# A nanobody against ribosomal RNA large subunit methyltransferase H

A tyrosine on one of the target's helices marked this site, alongside leucines, valines and loops with exposed backbone. The target was ribosomal RNA large subunit methyltransferase H from an Acidobacteriota bacterium, and the binder was a 121-residue nanobody. All structures here were computed, and all binding outcomes were predicted from them, not measured.

Target sequence: MKLRVLWIAPKSRSKEPAYDALTREYASRISKYQSIEASDLHNESSLLKLLEQSAGRTKPLLVLLDNRGKDITSEQFADFIESQHSADVQQLIFAIGPADGFSDAARRAASRILSFGKMTLPHELARVVLLEQIYRAFTIIRKHPYHCGHSSISRGLISPK

Starting nanobody: QVQLQESGGGLVQAGGSLRLSCAASRSISSLIAMNWYRQPPGMQRELVATILGDDLTVYADSVKGRFTISRDRARNTVYLQMNSLKPEDTGVYYCNAVVSPKGSIKVPEYWGQGTQVTVSS

A model of the two together, with the target as the first chain:
């Protein structure tokens, strides 16, 4: 399975190298678990065209991030990602829209619509947040302590009972 | 909830230095990033520096080589050392924490109240 994280670039976006470095850092961490590509798109039409280019092949599974999307747990998000891998999904696409959100056409094309809550952060930091959540999902799947944040010894998880 | 408190702002002459502090009211588990933003007079808020939960740091081009972000985990405090200050660095500086909570994919952010930095020519 190949992951793609795509964001719709703002019309008058400023360049902020710090966000690009954070994006690369989390993408690098995820790449140890799963092939990933992270990039921007001009507009929503580019996203829809990308889905059309896959016509006649295994359709990509599209997840939109939109404030009107479903709120789920980190464990449910991990289960969702793992189930797509088990279902032989070839491409899993996460898309972040502009500040005004996605159109009805994009929402109809989506397999899922999720929300990370109402955020006042710059659009560029929203993609870092998404990448961290994806990384956390893989650490849950692989039982890495990142999600728990504590030694299993302090919780007695070593006891087989 | 986490509360963030900035301090260390003030008036300084060009070429001078300031050190900003951002104290968190408690230890932050599952930290994605601690950020410093600034809002110049009449302009949009902009990112200045970031420190990740694993202490990797990144800077805006306009401050690279002059500003240093650092973290004291024992004191739950993030610092911004600002050297070779310019009038263009004038603005309100805000501390921001982005946290990945356990139990939801909702990602809260926390903001301080801001501290004024004024660099006179």
């Amino acid at each position: 399975m190949k992951l793609r994280v795509l964001w719709i670039a703002p019309k008058s976006r400023s360049k902020e190298p710090a966000y690009d470095a954070l994006t690369r850092e989390y993408a690098s961490r995820i790449s140890k678990y799963q092939s990933i590509e992270a990039s921007d798109l001009h507009n929503e039409s580019s996203l829809l065209k990308l889905l059309e280019q896959s016509a006649g092949r295994t359709k990509p599974l599209l997840v939109l991030l939109d404030n009107r999307g479903k709120d789920i747990t980190s464990e449910q998000f991990a289960d969702f990602i793992e189930s797509q891998h088990s279902a032989d999904v070839q491409q899993l696409i996460f898309a972040i829209g502009p500040a005004d959100g996605f159109s009805d056409a994009a929402r109809r094309a989506a397999s899922r619509i999720l929300s990370f809550g109402k955020m006042t952060l710059p659009h560029e930091l929203a993609r870092v947040v998404l990448l961290e959540q994806i990384y956390r999902a893989f650490t849950i799947i692989r039982k890495h302590p990142y999600h728990c944040g504590h030694s299993s010894i302090s919780r007695g998880l070593i006891s087989p009972k | 909830q986490v509360q963030l408190q900035e301090s260390g702002g003030g008036l300084v002459q060009a070429g001078g230095s300031l050190r900003l502090s951002c104290a968190a009211s408690r230890s932050i588990s599952s930290l994605i990033a601690m950020n410093w933003y600034r809002q110049p007079p009449g302009m949009q808020r902009e990112l200045v520096a970031t420190i990740l939960g694993d202490d990797l740091t990144v800077y805006a081009d306009s401050v690279k080589g002059r500003f240093t972000i650092s973290r004291d985990r024992a004191r739950n405090t993030v610092y911004l050392q600002m050297n070779s200050l310019k009038p263009e660095d004038t603005g309100v500086y805000y501390c921001n924490a982005v946290v990945s909570p356990k139990g939801s994919i909702k990602v809260p952010e926390y903001w301080g109240q801001g501290t004024q930095v004024t660099v006179s020519s």

Numbering runs sequentially along each chain, not by an antibody scheme. Initially, the binder's framework met that tyrosine, target Tyr19, while CDR2 lay along the same helix and CDR3 paired with the backbone of target Ile72 and Phe116. Each trial made substitutions in the baseline, the best design up to that point.

## Trial 1: L52F/Y59F/S100T

Predicted binding with L52F/Y59F/S100T held steady. As the pose shifted, the new CDR2 ring at 52 kept target Leu22, left Tyr26 and reached Tyr19 and Leu125. Binder Thr100 merely rested against target Arg136, whereas serine had hydrogen-bonded to Glu132, Gln133 and Arg136. Gains and losses may have cancelled, and the baseline stayed.

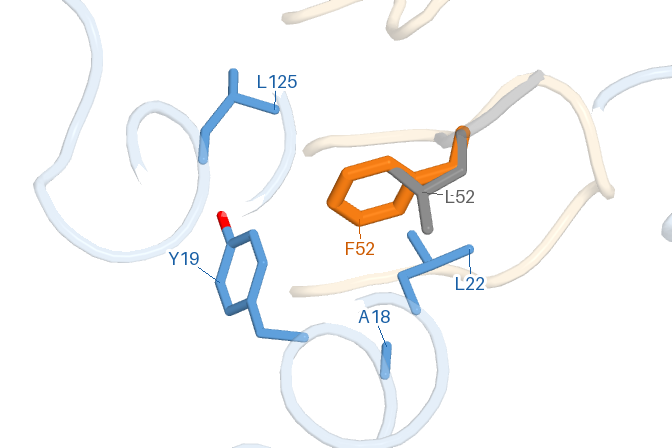
L52F near target Ala18, Tyr19, Leu22 and Leu125, with the old binder laid onto the new pose (old side chain gray, new orange, target blue). Here and below, any dashes link polar atoms that lie close in one sampled model; the discussion ignores those that don't recur across predictions.

## Trial 2: A33I

The predicted affinity conferred by A33I far exceeded the baseline's. Alanine at this CDR1 position had made no lasting contact, but isoleucine reached target Val128, probably filling spare room beside a hydrophobic helix face. Binder Thr50 also gained a hydrogen bond to target Tyr19, although Lys106 lost its salt bridge to target Asp71. This design became the baseline.

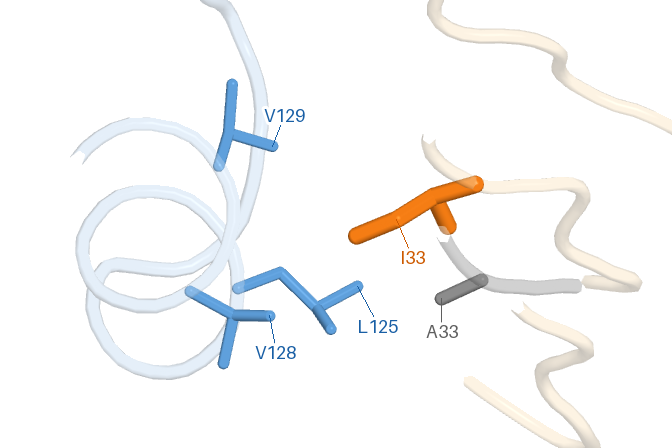
A33I beside target Leu125, Val128 and Val129.

## Trial 3: Y59F/I105L/K106W

Y59F/I105L/K106W was expected to weaken the complex. In CDR3, Leu105 preserved the backbone bond to target Ile72 but traded Leu114 for Gln133, and Trp106 lost lysine's contact with target Asp71. Position 59 had scarcely met the target, so a poorer CDR3 fit seemed the likelier cause. The variant was dropped.

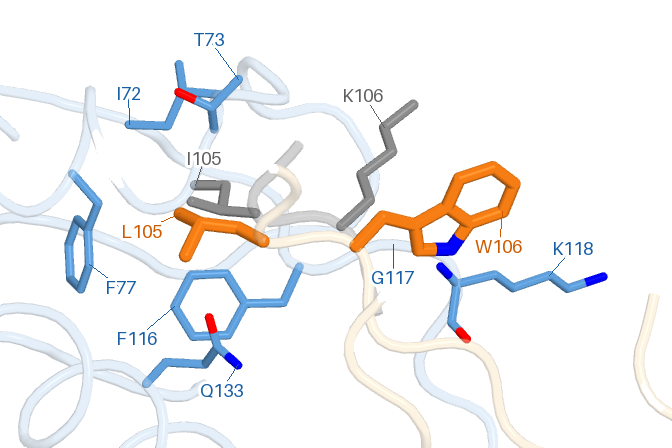
I105L and K106W among target Ile72, Phe77, Phe116, Gly117 and Gln133.

## Trial 4: I32N/L52M/V58L

The I32N/L52M/V58L variant bound far worse in the model and was discarded. In CDR1, the smaller, polar Asn32 gave up isoleucine's contacts with target Val129 and Glu132. Binder Met52 kept leucine's partners, while Leu58 exchanged target Tyr19 for Ala21. Lost packing at 32 or around target Tyr19 could have been responsible.

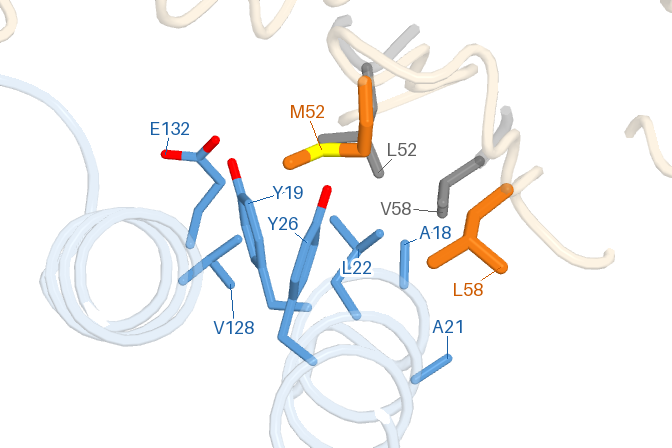
V58L and L52M near target Ala18, Tyr19, Ala21, Leu22 and Tyr26.

## Trial 5: L56Y/S100G/V107R

For this binder, L56Y/S100G/V107R greatly hindered predicted binding and was rejected. No reliable pose emerged, so the new contacts were unknown. Binder Val107 had sat against target Met119, Val129 and Gln133, a snug setting for a long, charged arginine. Removing the hydrogen bond from binder Ser100 to target Gln133, or enlarging binder Leu56, may also have mattered.

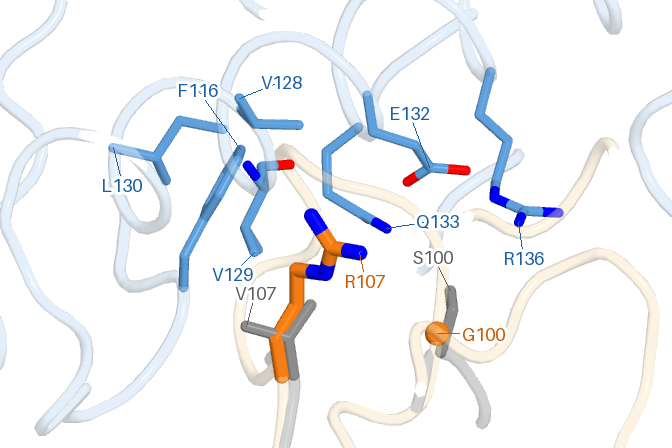
V107R and S100G near target Phe116, Val129, Gln133 and Arg136, with the variant laid onto the earlier design's pose.

## Trial 6: N35L/D54S/S100A

As for N35L/D54S/S100A, the modelled binder ended up binding much worse. Leu35 in CDR1 gained contact with target Leu121 and Leu125. However, Ser54 in CDR2 could not keep aspartate's salt bridge to target Arg29, and binder Ala100 had no hydroxyl for target Gln133. The polar losses apparently outweighed the added packing, so the baseline stood.

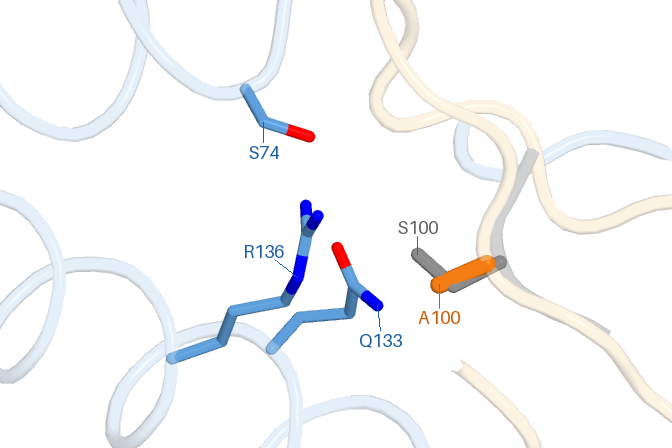
S100A beside target Ser74, Gln133 and Arg136.

## Trial 7: S100A/G103D/K106A

Predicted binding with S100A/G103D/K106A worsened. Binder Ala100 again lacked the bond to target Gln133, and Ala106 retained only target Phe116, losing Asp71 and Gly117. Binder Asp103 just grazed target Thr73, offering little in return. This thinning of CDR3 contacts plausibly explained the decline, and nothing was kept.

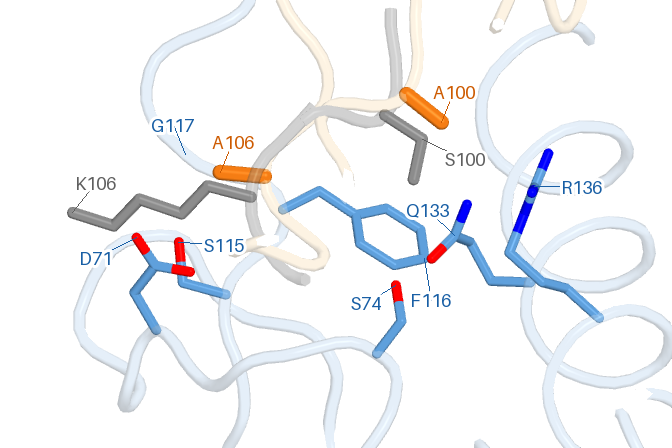
K106A and S100A near target Asp71, Phe116, Gly117 and Gln133.

## Trial 8: I105N/K106F/V107I

The computed affinity of I105N/K106F/V107I fell far below the baseline's. Binder Ile105 had nestled among target Ile72, Phe77, Leu114 and Phe116, a hydrophobic cluster ill suited to an amide. Asparagine lost that packing and the backbone bond to Ile72. Binder Phe106 made only glancing contact, and Ile107 lost target Met119 and Val129. The variant was set aside.

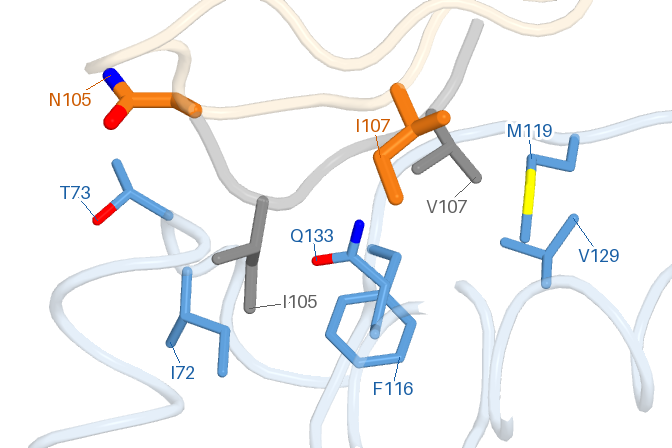
I105N and V107I near target Ile72, Phe116, Met119 and Val129, with the old binder laid onto the new pose.

## Trial 9: I32Y/G103S/V107P

I32Y/G103S/V107P was expected to weaken the complex severely and was not kept. The model could not place this binder with confidence. Proline lacks a backbone NH, so it may have disrupted the pairing between binder 107 and target Phe116, though the bulkier Tyr32 and the loss of binder Gly103 remained possible causes.

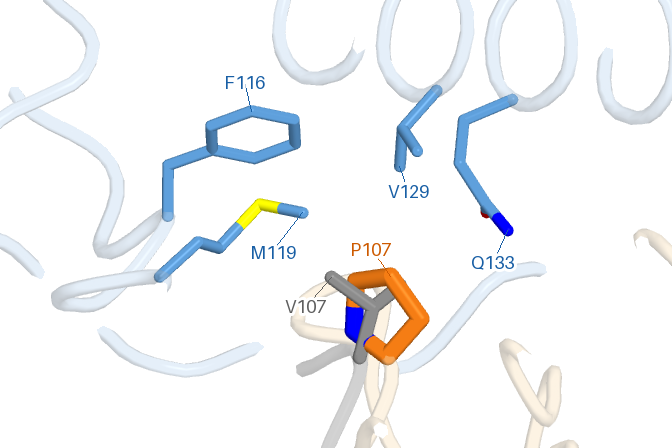
V107P near target Phe116, Met119, Val129 and Gln133.

## Trial 10: L52M/K106S/P108G

The L52M/K106S/P108G variant bound far better in the model and became the baseline. Binder Ser106 hydrogen-bonded to target Asp71 and Ser115, where lysine had only leaned against the loops. Flexible Met52 kept target Leu22 and Tyr26 and added Val128 and Glu132. Binder Gly108 made no steady contact but may have let CDR3 resettle.

The pose shifted, with binder Asn35 and Tyr37 replacing Thr50 as hydrogen-bond partners of target Tyr19. No single substitution could take the credit, and L52M had also appeared in trial 4's unfavorable combination.

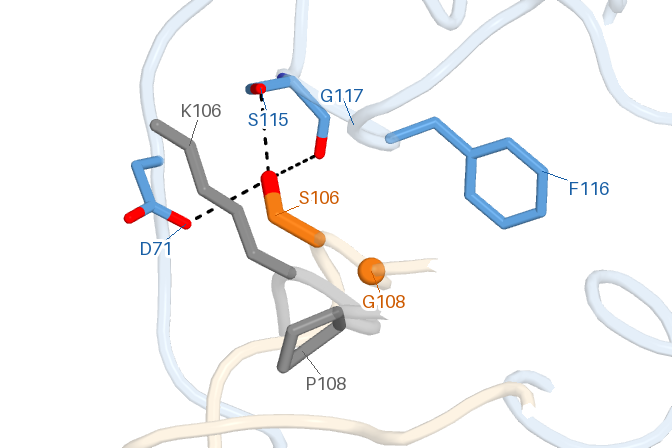
K106S and P108G near target Asp71, Ser115, Phe116 and Gly117.

## Trial 11: V58A/V98I/E109Q

For this binder, V58A/V98I/E109Q was neutral in the predictions. Ala58 still reached target Ala18 and Leu22, and Gln109 met target Leu121 as glutamate had, suggesting that its charge mattered little. Binder Ile98 made firmer contact with target Leu125, while Ser106 lost its bond to the target's Ser115 side chain. The baseline remained.

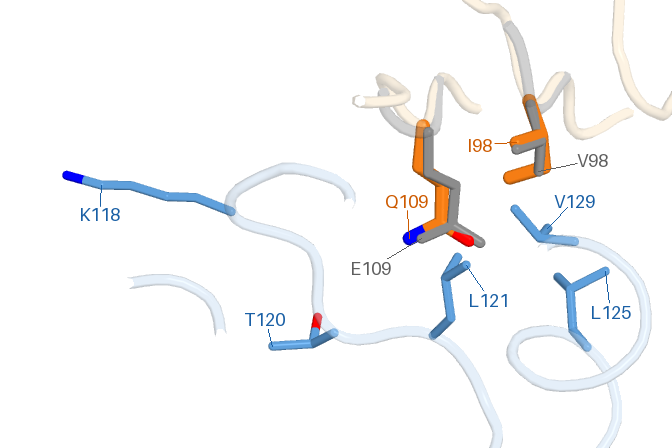
E109Q and V98I near target Thr120, Leu121, Leu125 and Val129.

## Trial 12: V98I

With V98I alone, the binder was predicted to bind about as well as before. Valine at this CDR3 position had only brushed target Leu121, Leu125 and Val129, whereas isoleucine settled against Leu125. An added hydrophobic contact evidently did not guarantee a gain, and valine was retained.

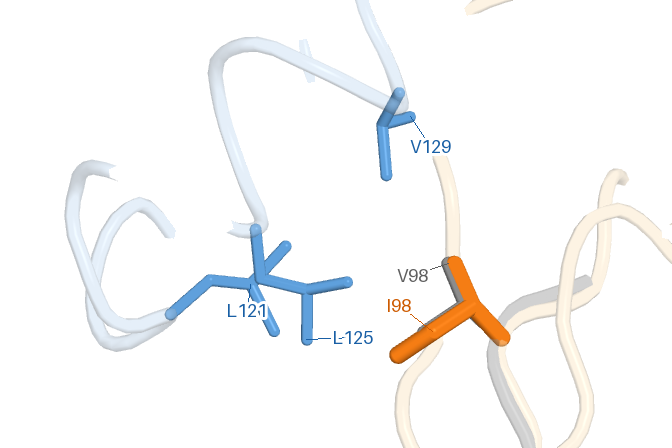
V98I beside target Leu121, Leu125 and Val129.

## Trial 13: D54A/L56A/V99L

Predicted binding with D54A/L56A/V99L worsened sharply. Binder Ala54 touched target Tyr26 and Tyr146 but forfeited the salt bridge to Arg29, and the shorter Ala56 no longer reached target Leu22. Position 99 stayed out of the interface, which pointed to a loosened CDR2 grip on the helix. The baseline was unchanged.

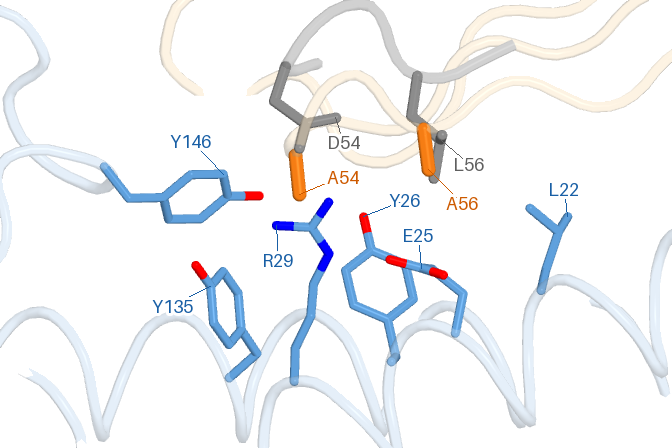
D54A and L56A near target Leu22, Glu25, Tyr26, Arg29 and Tyr146.

## Trial 14: D54G/G103D/E109Q

The modelled affinity of D54G/G103D/E109Q trailed the baseline's by a wide margin, ruling it out. Binder Asp103 kept a backbone bond to target Ser74 and added contact with His147, while Gln109 still met target Leu121. Gly54 lost the salt bridge to target Arg29 and most contact with Tyr146, making it a leading suspect.

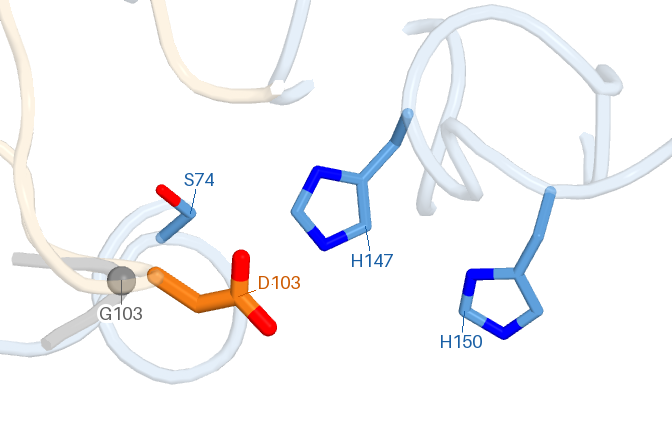
G103D near target Ser74, His147 and His150.

## Trial 15: I32K

I32K was expected to leave the complex about as strong as before. Isoleucine had rested against target Glu132. Lysine formed a salt bridge with it and touched Gln133, but also approached the positive Arg136, and binder Ile33 lost target Val128. These costs may have offset the attraction, so Ile32 stayed.

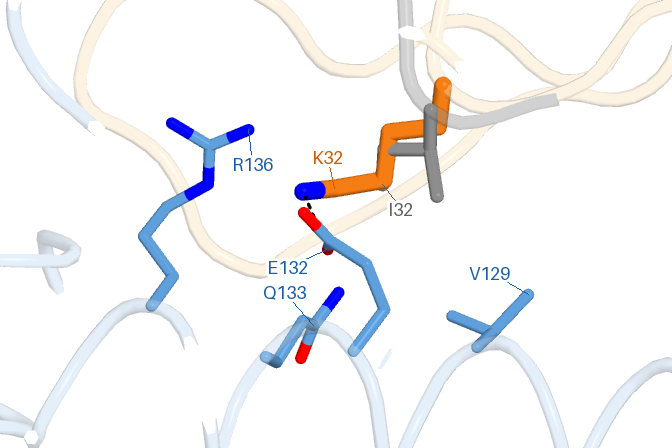
I32K near target Val129, Glu132, Gln133 and Arg136.

## Trial 16: I33F/D54S/S106R

The I33F/D54S/S106R variant bound much worse in the model and was dropped. Binder Phe33 spread onto target Leu121 and Val129, but Ser54 swapped the salt bridge to target Arg29 for a hydrogen bond to Tyr26. Binder Arg106 reached the backbone of target Gly69 while losing serine's bonds to Asp71 and Ser115. The bonds from binder Asn35 and Tyr37 to target Tyr19 also vanished, so broader packing seemingly could not repay the polar losses.

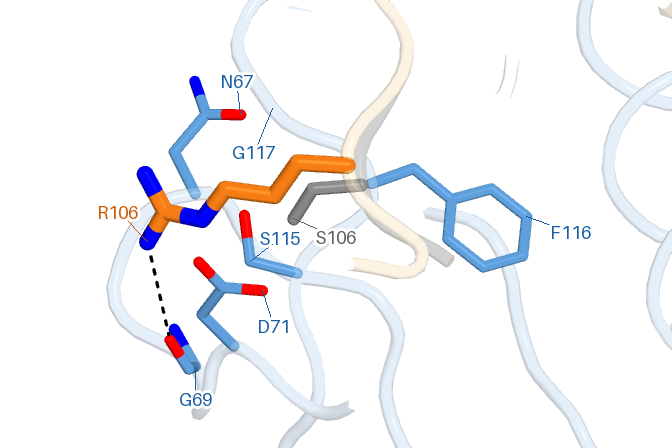
S106R near target Gly69, Asp71, Ser115, Phe116 and Gly117.

## Trial 17: L56N/G103A/I105P

As for L56N/G103A/I105P, the binder ended up with far weaker predicted binding, and the baseline stood. The pose moved, and binder Pro105 lost both the backbone bond to target Ile72 and isoleucine's hydrophobic packing. Ala103 lost glycine's bonds to target Ser74, while Asn56 only skimmed target Leu22 and Glu25. Both CDR2 and CDR3 appeared to have loosened.

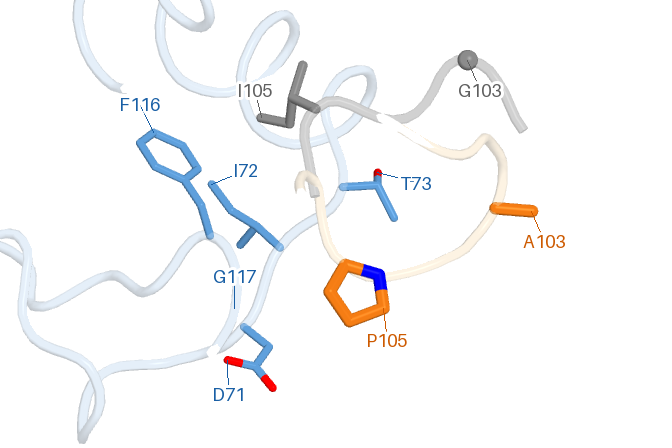
I105P and G103A near target Asp71, Ile72, Thr73 and Phe116, with the old binder laid onto the new pose.

## What the target wants

The best design came from trial 10 and carried A33I/L52M/K106S/P108G. Its interface was modelled with confidence, and its predicted binding far exceeded the starting nanobody's.

Final nanobody: QVQLQESGGGLVQAGGSLRLSCAASRSISSLIIMNWYRQPPGMQRELVATIMGDDLTVYADSVKGRFTISRDRARNTVYLQMNSLKPEDTGVYYCNAVVSPKGSISVGEYWGQGTQVTVSS

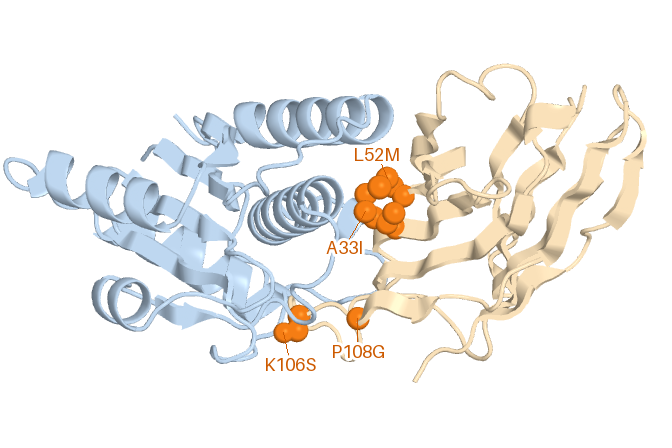
The whole final complex, with the target pale blue, the binder pale orange and side chains that differ from the start as orange spheres.

The predictions favored a branched hydrophobic residue at binder 33, facing target Leu125 and Val128, the only gain traced to one substitution. In CDR3, they favored Ile105 in the cluster of target Ile72, Phe77 and Leu114, and compact Val107 against target Val129, with backbone bonds to Ile72 and Phe116. Between them, a small hydroxyl side chain at 106 suited target Asp71 and Ser115, in combination with binder Gly108 and Met52.

Along the target's helix, the favored binder offered Asn35 and Tyr37 as hydrogen-bond partners for Tyr19, hydrophobic Met52 and Leu56 for Leu22, and acidic Asp54 for Arg29. Lysine at binder 32, alanine at 58, isoleucine at 98 and glutamine at 109 were tolerated without benefit.

The predictions argued against removing the charge at binder 54, putting proline or polar side chains at 105 or 107, placing bulky residues at 106, and replacing Leu56 or Gly103. These warnings came from combined substitutions, so each position's share remained an inference.